User: The target is an LpdD-like chaperone-like domain-containing protein from Bacillales.

Target sequence: MIHLEKESGRIRLVLDAYFMGEDIVLLISGGDQPHLGTITAGARLEPIQTVQLQNHKEFYITEEIAVRLRKEFAGNFAICCGTHLDHATKDEIRVLTDMAIQMGKELIEELKQVRL

Starting minibinder sequence: SEYDKLSEEQKLGLGMDIMNVVMMRVLQEGANDYDELKANIKETFKEIVPDDEVDKFFDLAIEAMN

The predicted pose of the binder on its target:
């Protein structure tokens, strides 16, 4: 339904958003060997819930997007994130995290403008 | 408000969300200006949790980290 791409240096991220009726599922992936690491689900006026797979730290990405999406979107949501950079520096991890969160913010702005 | 109609369990769940976001942002960005951080948290939870409830959970989160 909605597709976003961002690139900075060797970091390339994709955000795909699929509608499930009035609800939405986000898939955020990228880097050189992406694999699913974190899932955050939520709904308006409900606490968010996060599942972390194998010590992944994408919860900074999925939870930051979730609390912002919950404010602007009335439907239920799930945010799946899987990113990986071989031999990533601390600076590259920070850039990737910021870039992914920014993509989520851009999605939210598109959702506010979408007419169904 | 929709928040006021929630059960105490639901309100506590949203409060724990606030505390988690506070902790997450402190770990990510540091805590050099608590007034600015609190304002950002209030904006994040605007229209979900009233500002006075956000204040309460923000202060609890800061106390828990100190």
């Amino acid at each position: 339904m909605i597709h976003l791409e961002k690139e900075s240096g060797r970091i390339r991220l994709v955000l795909d958003a699929y509608f499930m009726g009035e609800d939405i599922v986000l898939l955020i992936s990228g880097g050189d060997q992406p694999h699913l690491g974190t899932i955050t689900a939520g709904a308006r006026l409900e606490p968010i819930q996060t599942v972390q797979l194998q010590n992944h730290k994408e919860f900074y990405i999925t939870e930051e997007i979730a609390v912002r999406l919950r404010k602007e979107f009335a439907g239920n949501f799930a945010i799946c994130c899987g990113t990986h950079l071989d031999h990533a520096t601390k600076d590259e991890i920070r850039v990737l995290t910021d870039m992914a969160i920014q993509m989520g913010k851009e999605l939210i702005e598109e959702l506010k403008q979408v007419r169904l | 408000s929709e928040y006021d109609k929630l059960s105490e369990e639901q309100k506590l769940g949203l409060g724990m969300d606030i505390m988690n976001v506070v902790m997450m942002r402190v770990l990510q960005e540091g805590a050099n200006d608590y007034d600015e951080l609190k304002a950002n948290i209030k904006e994040t939870f605007k229209e979900i949790v009233p500002d006075d409830e956000v204040d309460k959970f923000f202060d609890l989160a800061i106390e828990a980290m100190n």

Expert: The structures and outcomes I describe are computed predictions, unverified by measurement.

User: With the starting binder as the template, what happens to binding if we go with R25L?

Expert: Predicted binding gets much weaker. R25, on the binder's first helix, forms a salt bridge with target E64, despite lying near the positive charge of target R68. Leucine cannot make that bridge, and the variant has no reliable placement on the target, which suggests that the charge pair matters.

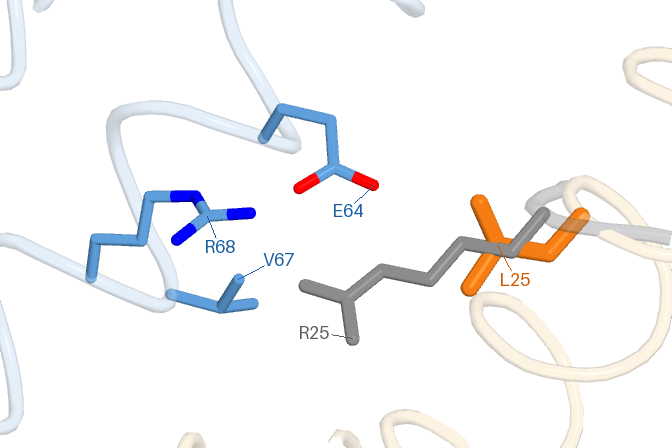
R25L is overlaid on the template's pose, with the old side chain gray, the new one orange, and target E64, V67 and R68 blue. Only one of the repeated predictions is pictured each time, with dashes for its possible hydrogen bonds; the discussion ignores those that don't recur across predictions.

User: Is the L14I variant a weaker or stronger partner for the target?

Expert: Weaker, according to the prediction. L14, on the first helix, rests against target loop residues L45 and E46, whereas isoleucine keeps only L45. Elsewhere, binder M24 and F45 pick up target F59 and V67, respectively, but binder N20 loses its hydrogen bond to target E63, and binder E29 approaches the similarly charged target E64.

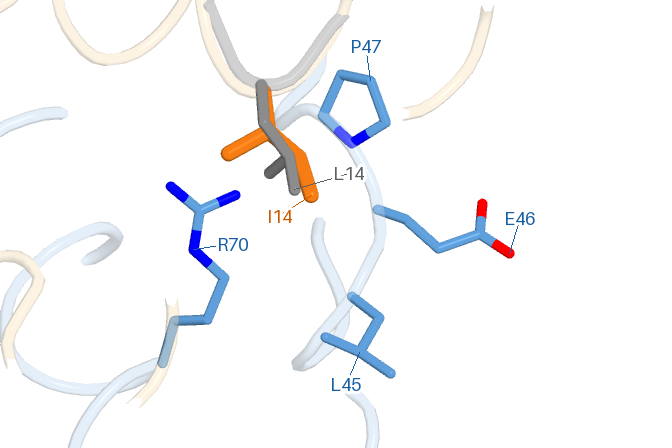
L14I is shown with target L45, E46, P47 and R70.

User: Would one expect N20L to bind less well than the template?

Expert: Yes, far weaker binding is expected. N20, on the first helix, hydrogen-bonds to target E63, and with leucine there the model cannot settle on a bound arrangement. A plausible reason is that a nonpolar side chain crowds the carboxylate without offering it a hydrogen bond.

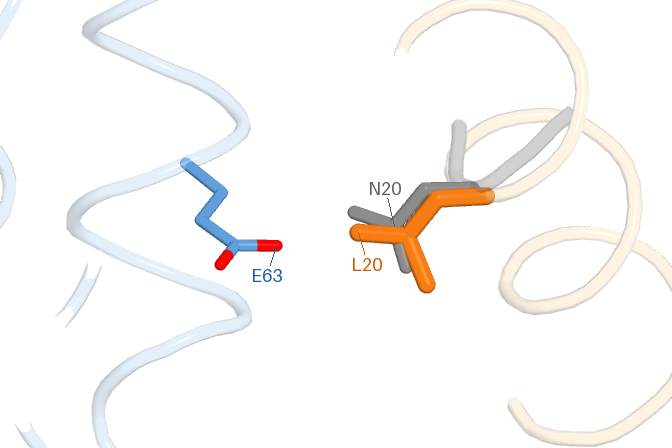
N20L is overlaid on the template's pose beside target E63.

User: Does Q28I give the target a stronger partner than the template?

Expert: No, a roughly equivalent one is predicted. Q28, on the first helix, lies against target Y60. Isoleucine keeps that contact and adds target F59, which binder M24 now reaches too. The extra packing brings no clear benefit, so the starting binder remains the template.

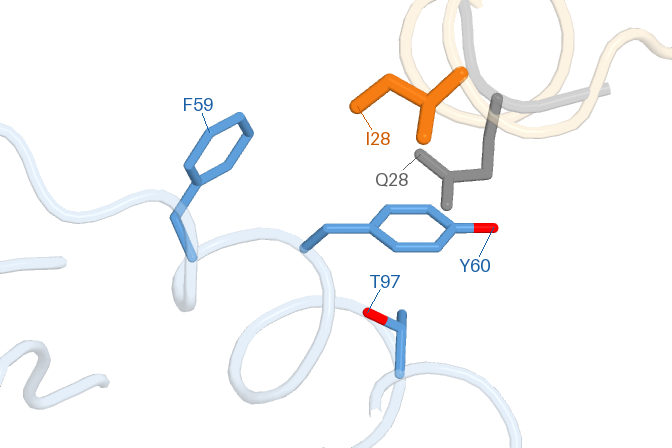
Q28I is shown with target F59, Y60 and T97.

User: What happens to binding with L27M and E47R together?

Expert: It is predicted to fall sharply. L27, on the first helix, only grazes target Y60, while E47, in a binder loop, makes a backbone hydrogen bond to target R44. The variant has no dependable bound structure. Placing one arginine beside another may cause repulsion, but the two mutations' effects cannot be separated.

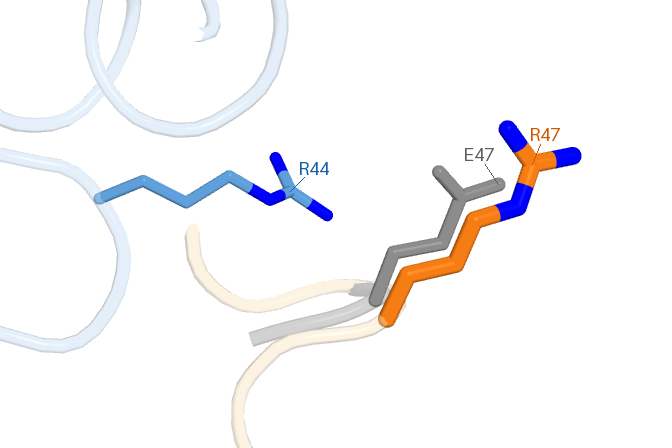
E47R is overlaid on the template's pose beside target R44.

User: Is the Q28F variant a weaker or stronger partner?

Expert: Stronger, the prediction suggests, and it becomes the template. Where glutamine meets only target Y60, phenylalanine lies against target K57, F59 and Y60. Binder M24 also gains target F59, and binder E29 hydrogen-bonds to target Y60, though it comes close to the target's negative E64. Since isoleucine reaches F59 without benefit, the broad aromatic ring probably suits this aromatic patch better.

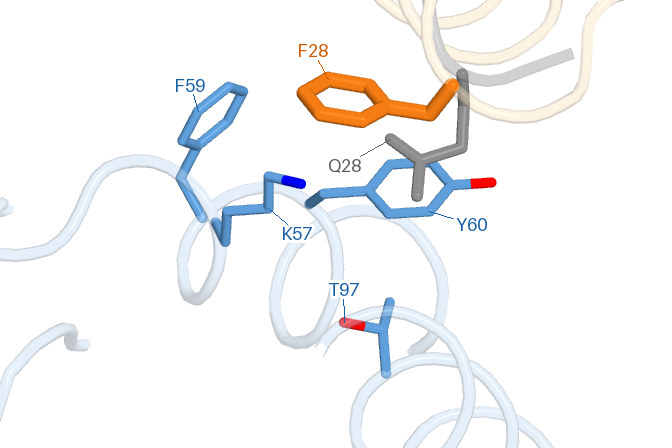
Q28F is shown with target K57, F59, Y60 and T97.

User: On this new template, would L14I be expected to bind less well?

Expert: Yes, weaker binding is predicted again. Here L14 touches target L45, E46 and P47. Isoleucine gives up E46, and the binder's loop residue I48 loses target L45. The E46 contact disappears in both backgrounds, suggesting that a side chain branched next to the backbone fits this loop less well.

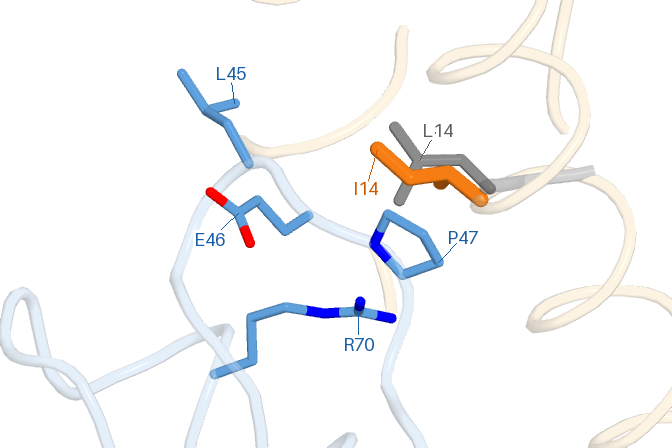
L14I is drawn among target L45, E46, P47 and R70.

User: Can you tell me whether Q10K gives the target a stronger partner?

Expert: Yes, a stronger one is predicted, and Q10K joins the template. Q10, on the first helix, has no consistent contact with the target. Lysine lies along target E46 and forms a salt bridge with it. That new pairing apparently outweighs the loss of binder N20's hydrogen bond to target E63 and of a salt bridge between binder E47 and target R44.

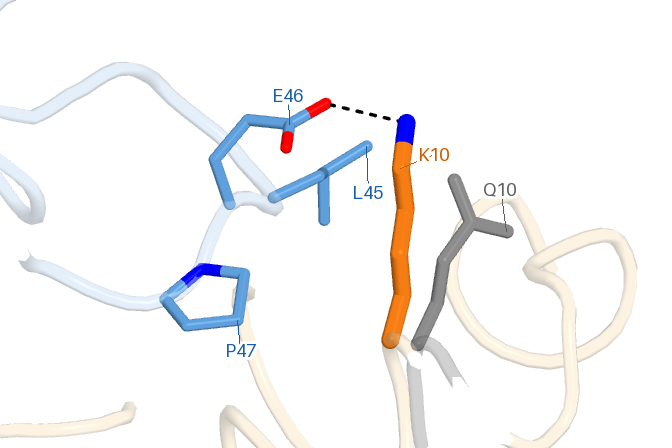
Q10K is shown with target L45, E46 and P47.

User: What happens to binding if we choose L14T?

Expert: Modelled binding gets much weaker. In this template, leucine presses against target E46 and P47, but the smaller, more polar threonine merely brushes P47. Binder I48 gains a contact with target K71, which seemingly cannot make up for the lost packing against the target loop.

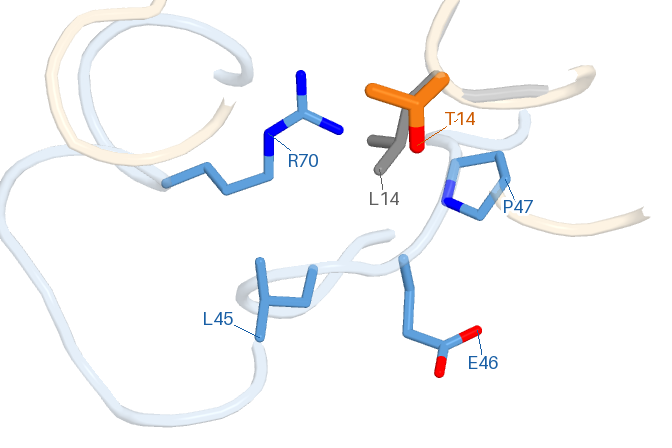
L14T is shown with target L45, E46, P47 and R70.

User: Does K38R make a weaker or stronger partner?

Expert: Apparently neither, as predicted binding is about the same. Position 38 is on the binder's second helix, and neither lysine nor arginine engages the target consistently from there. The swap also preserves the charge, so little effect is reasonable. The template keeps K38.

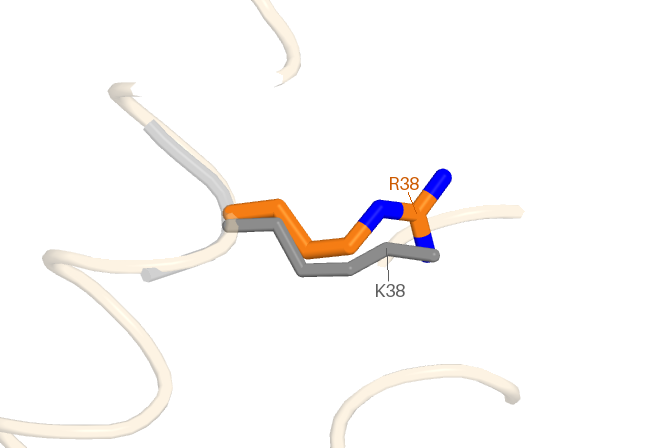
K38R is shown with no target residue near enough to draw.

User: Would one expect a variant with E29G and E47G to bind less well than the template?

Expert: No, better binding is expected, and both mutations enter the template. E29, on the first helix, hydrogen-bonds to target Y60 but sits near target E64; glycine hardly touches Y60 and removes that like-charge pairing. In the binder loop, E47 only skims target R44 and L45, whereas G47 makes a backbone hydrogen bond to R44.

Binder N20 also regains its bond to target E63, and binder I48 trades target R44 for R70. Less repulsion and a more adaptable loop could each help, but neither mutation can be credited alone.

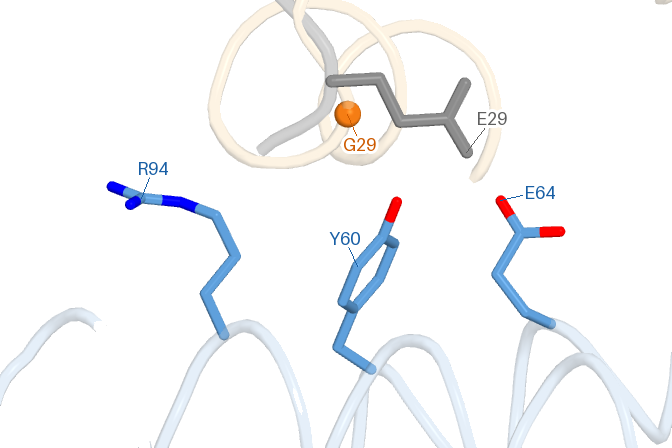
E29G is shown with target Y60, E64 and R94.

User: Do D17E and M24R together give the target a stronger partner?

Expert: No, a far weaker one is predicted. Both sit on the first helix. D17 touches target P47, hydrogen-bonds to the backbone of target I48 and forms a salt bridge with target R70. Glutamate keeps both polar links but shifts its packing to target I48 and V67. M24 lies against target F59, Y60 and E63; arginine loses F59 while adding salt bridges to target E63 and E64.

Meanwhile, binder L14 loses target L45 and E46, and binder N20 loses its hydrogen bond. The longer side chains may disturb the surrounding fit by more than the new bridges repay, though either mutation could be responsible.

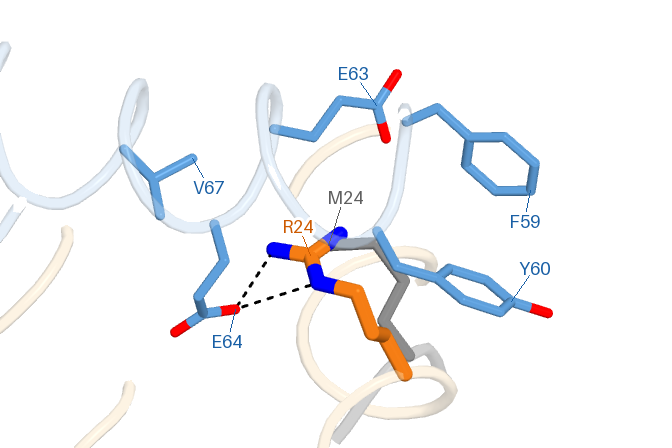
M24R is shown with target F59, Y60, E63, E64 and V67.

User: What happens to binding if we combine G29N and F45R?

Expert: It drops steeply in the prediction, with no trustworthy placement on the target. G29, on the first helix, has only a glancing contact with target Y60, as does F45, on the second, with target R70. Such light contacts do not explain the loss. Arginine might disrupt the binder's own packing or repel R70, but that is conjecture.

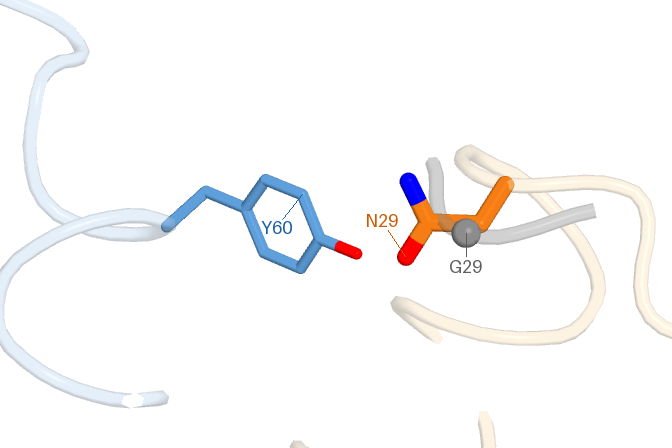
G29N is overlaid on the template's pose beside target Y60.

User: Is the D17T variant a weaker or stronger partner?

Expert: Much weaker, by the prediction. Aspartate ties together target P47, the backbone of target I48 and the charge of target R70, and with threonine the bound arrangement becomes uncertain. A short, neutral side chain cannot supply the salt bridge, so D17 looks like an anchor for the interface.

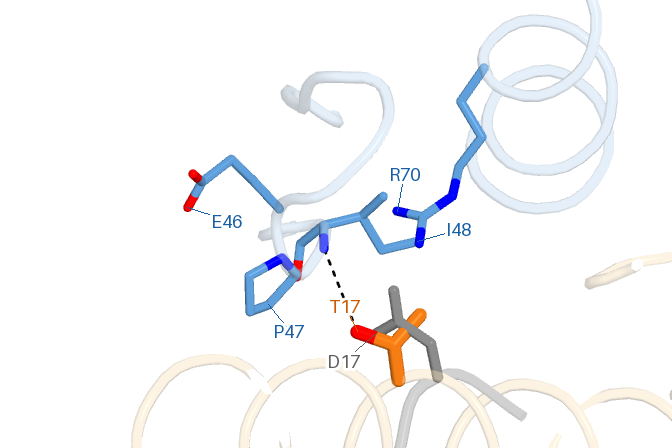
D17T is shown with target E46, P47, I48 and R70.

User: Would L14F with I48K be expected to bind less well than the template?

Expert: Yes, much weaker binding is predicted. Binder L14 fits against target L45, E46 and P47, and binder I48 against target L45 and R70. No convincing complex emerges for the variant. Phenylalanine may be too bulky, and lysine brings a positive charge toward R70, but their separate costs are unknown.

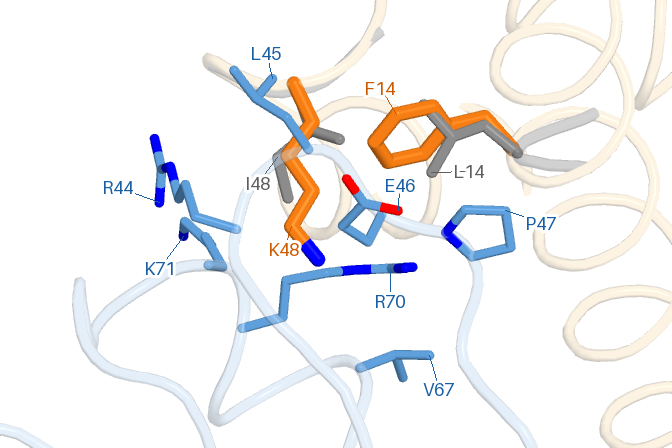
L14F and I48K are overlaid on the template's pose among target R44, L45, E46, P47, V67, R70 and K71.

User: Could you tell me whether G13S gives the target a stronger partner?

Expert: No, the model predicts a much weaker one. G13, on the first helix, scarcely meets target P47, while serine presses against it. Binder D17 then loses its hydrogen bond to the target I48 backbone, binder V21 loses target V67, and binder M24 exchanges target F59 for E64. Even a small side chain here seems to keep the helix from seating closely.

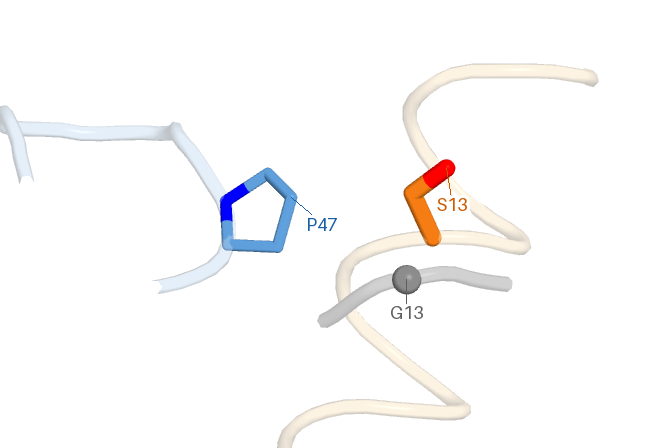
G13S is shown with target P47.

User: What happens to binding with L14N?

Expert: Predicted binding gets far weaker. Leucine covers target L45, E46 and P47. Asparagine still touches P47 and hydrogen-bonds to target R70 and the target L45 backbone. Binder K10 gains target P47 and binder I48 gains target R44, but binder N20 loses its bond to target E63. The new polar contacts seem a poor substitute for leucine's nonpolar fit.

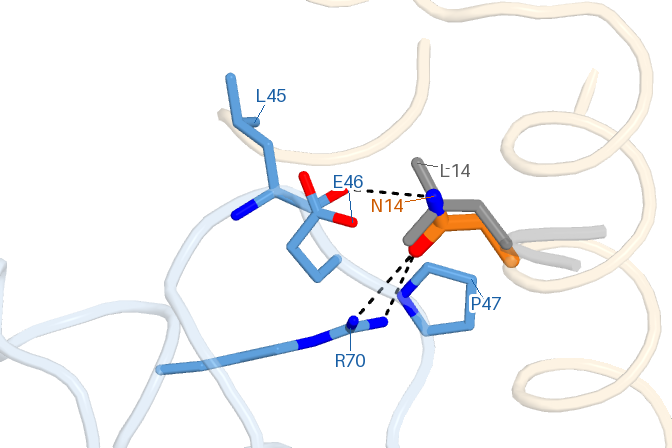
L14N is shown with target L45, E46, P47 and R70.

User: Which variant is best overall?

Expert: The one carrying Q10K, Q28F, E29G and E47G. It is predicted to bind far better than the starting binder, and its interface is modelled with confidence.

Its sequence: SEYDKLSEEKKLGLGMDIMNVVMMRVLFGGANDYDELKANIKETFKGIVPDDEVDKFFDLAIEAMN

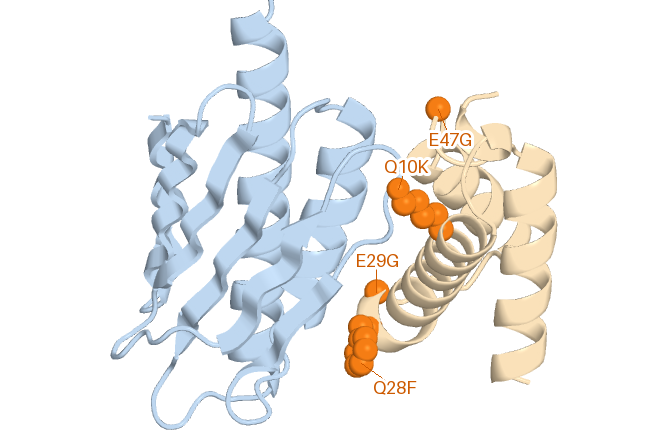
The whole final complex shows the target in pale blue, the binder in pale orange, and the side chains that differ from the start as orange spheres.

User: What does this target want from a binder?

Expert: The predictions favor a helix spanning the target's loop from R44 to I48 and its helical surface from F59 to K71. Facing the loop, the binder does best with lysine at 10 to pair with target E46, glycine at 13 to leave room for target P47, leucine at 14 for nonpolar fit, and aspartate at 17 to link the target I48 backbone with target R70.

Along the target helix, they favor binder N20 as a hydrogen-bond donor to target E63, binder V21 against target V67, and binder R25 paired with target E64. The target's F59 and Y60 suit methionine at binder position 24 and an aromatic ring at 28. Support comes from binder E43, T44 and I48, which meet target K71, V67 and L45, respectively. Glycines at binder positions 29 and 47 are favored as a pair over glutamates.

The predictions argue against a side chain at 13, polar or beta-branched residues at 14, losing the charge at 17, and leucine at 20 or 25. Extra hydrogen bonds or salt bridges are not expected to help when they come at the cost of close packing against the target loop.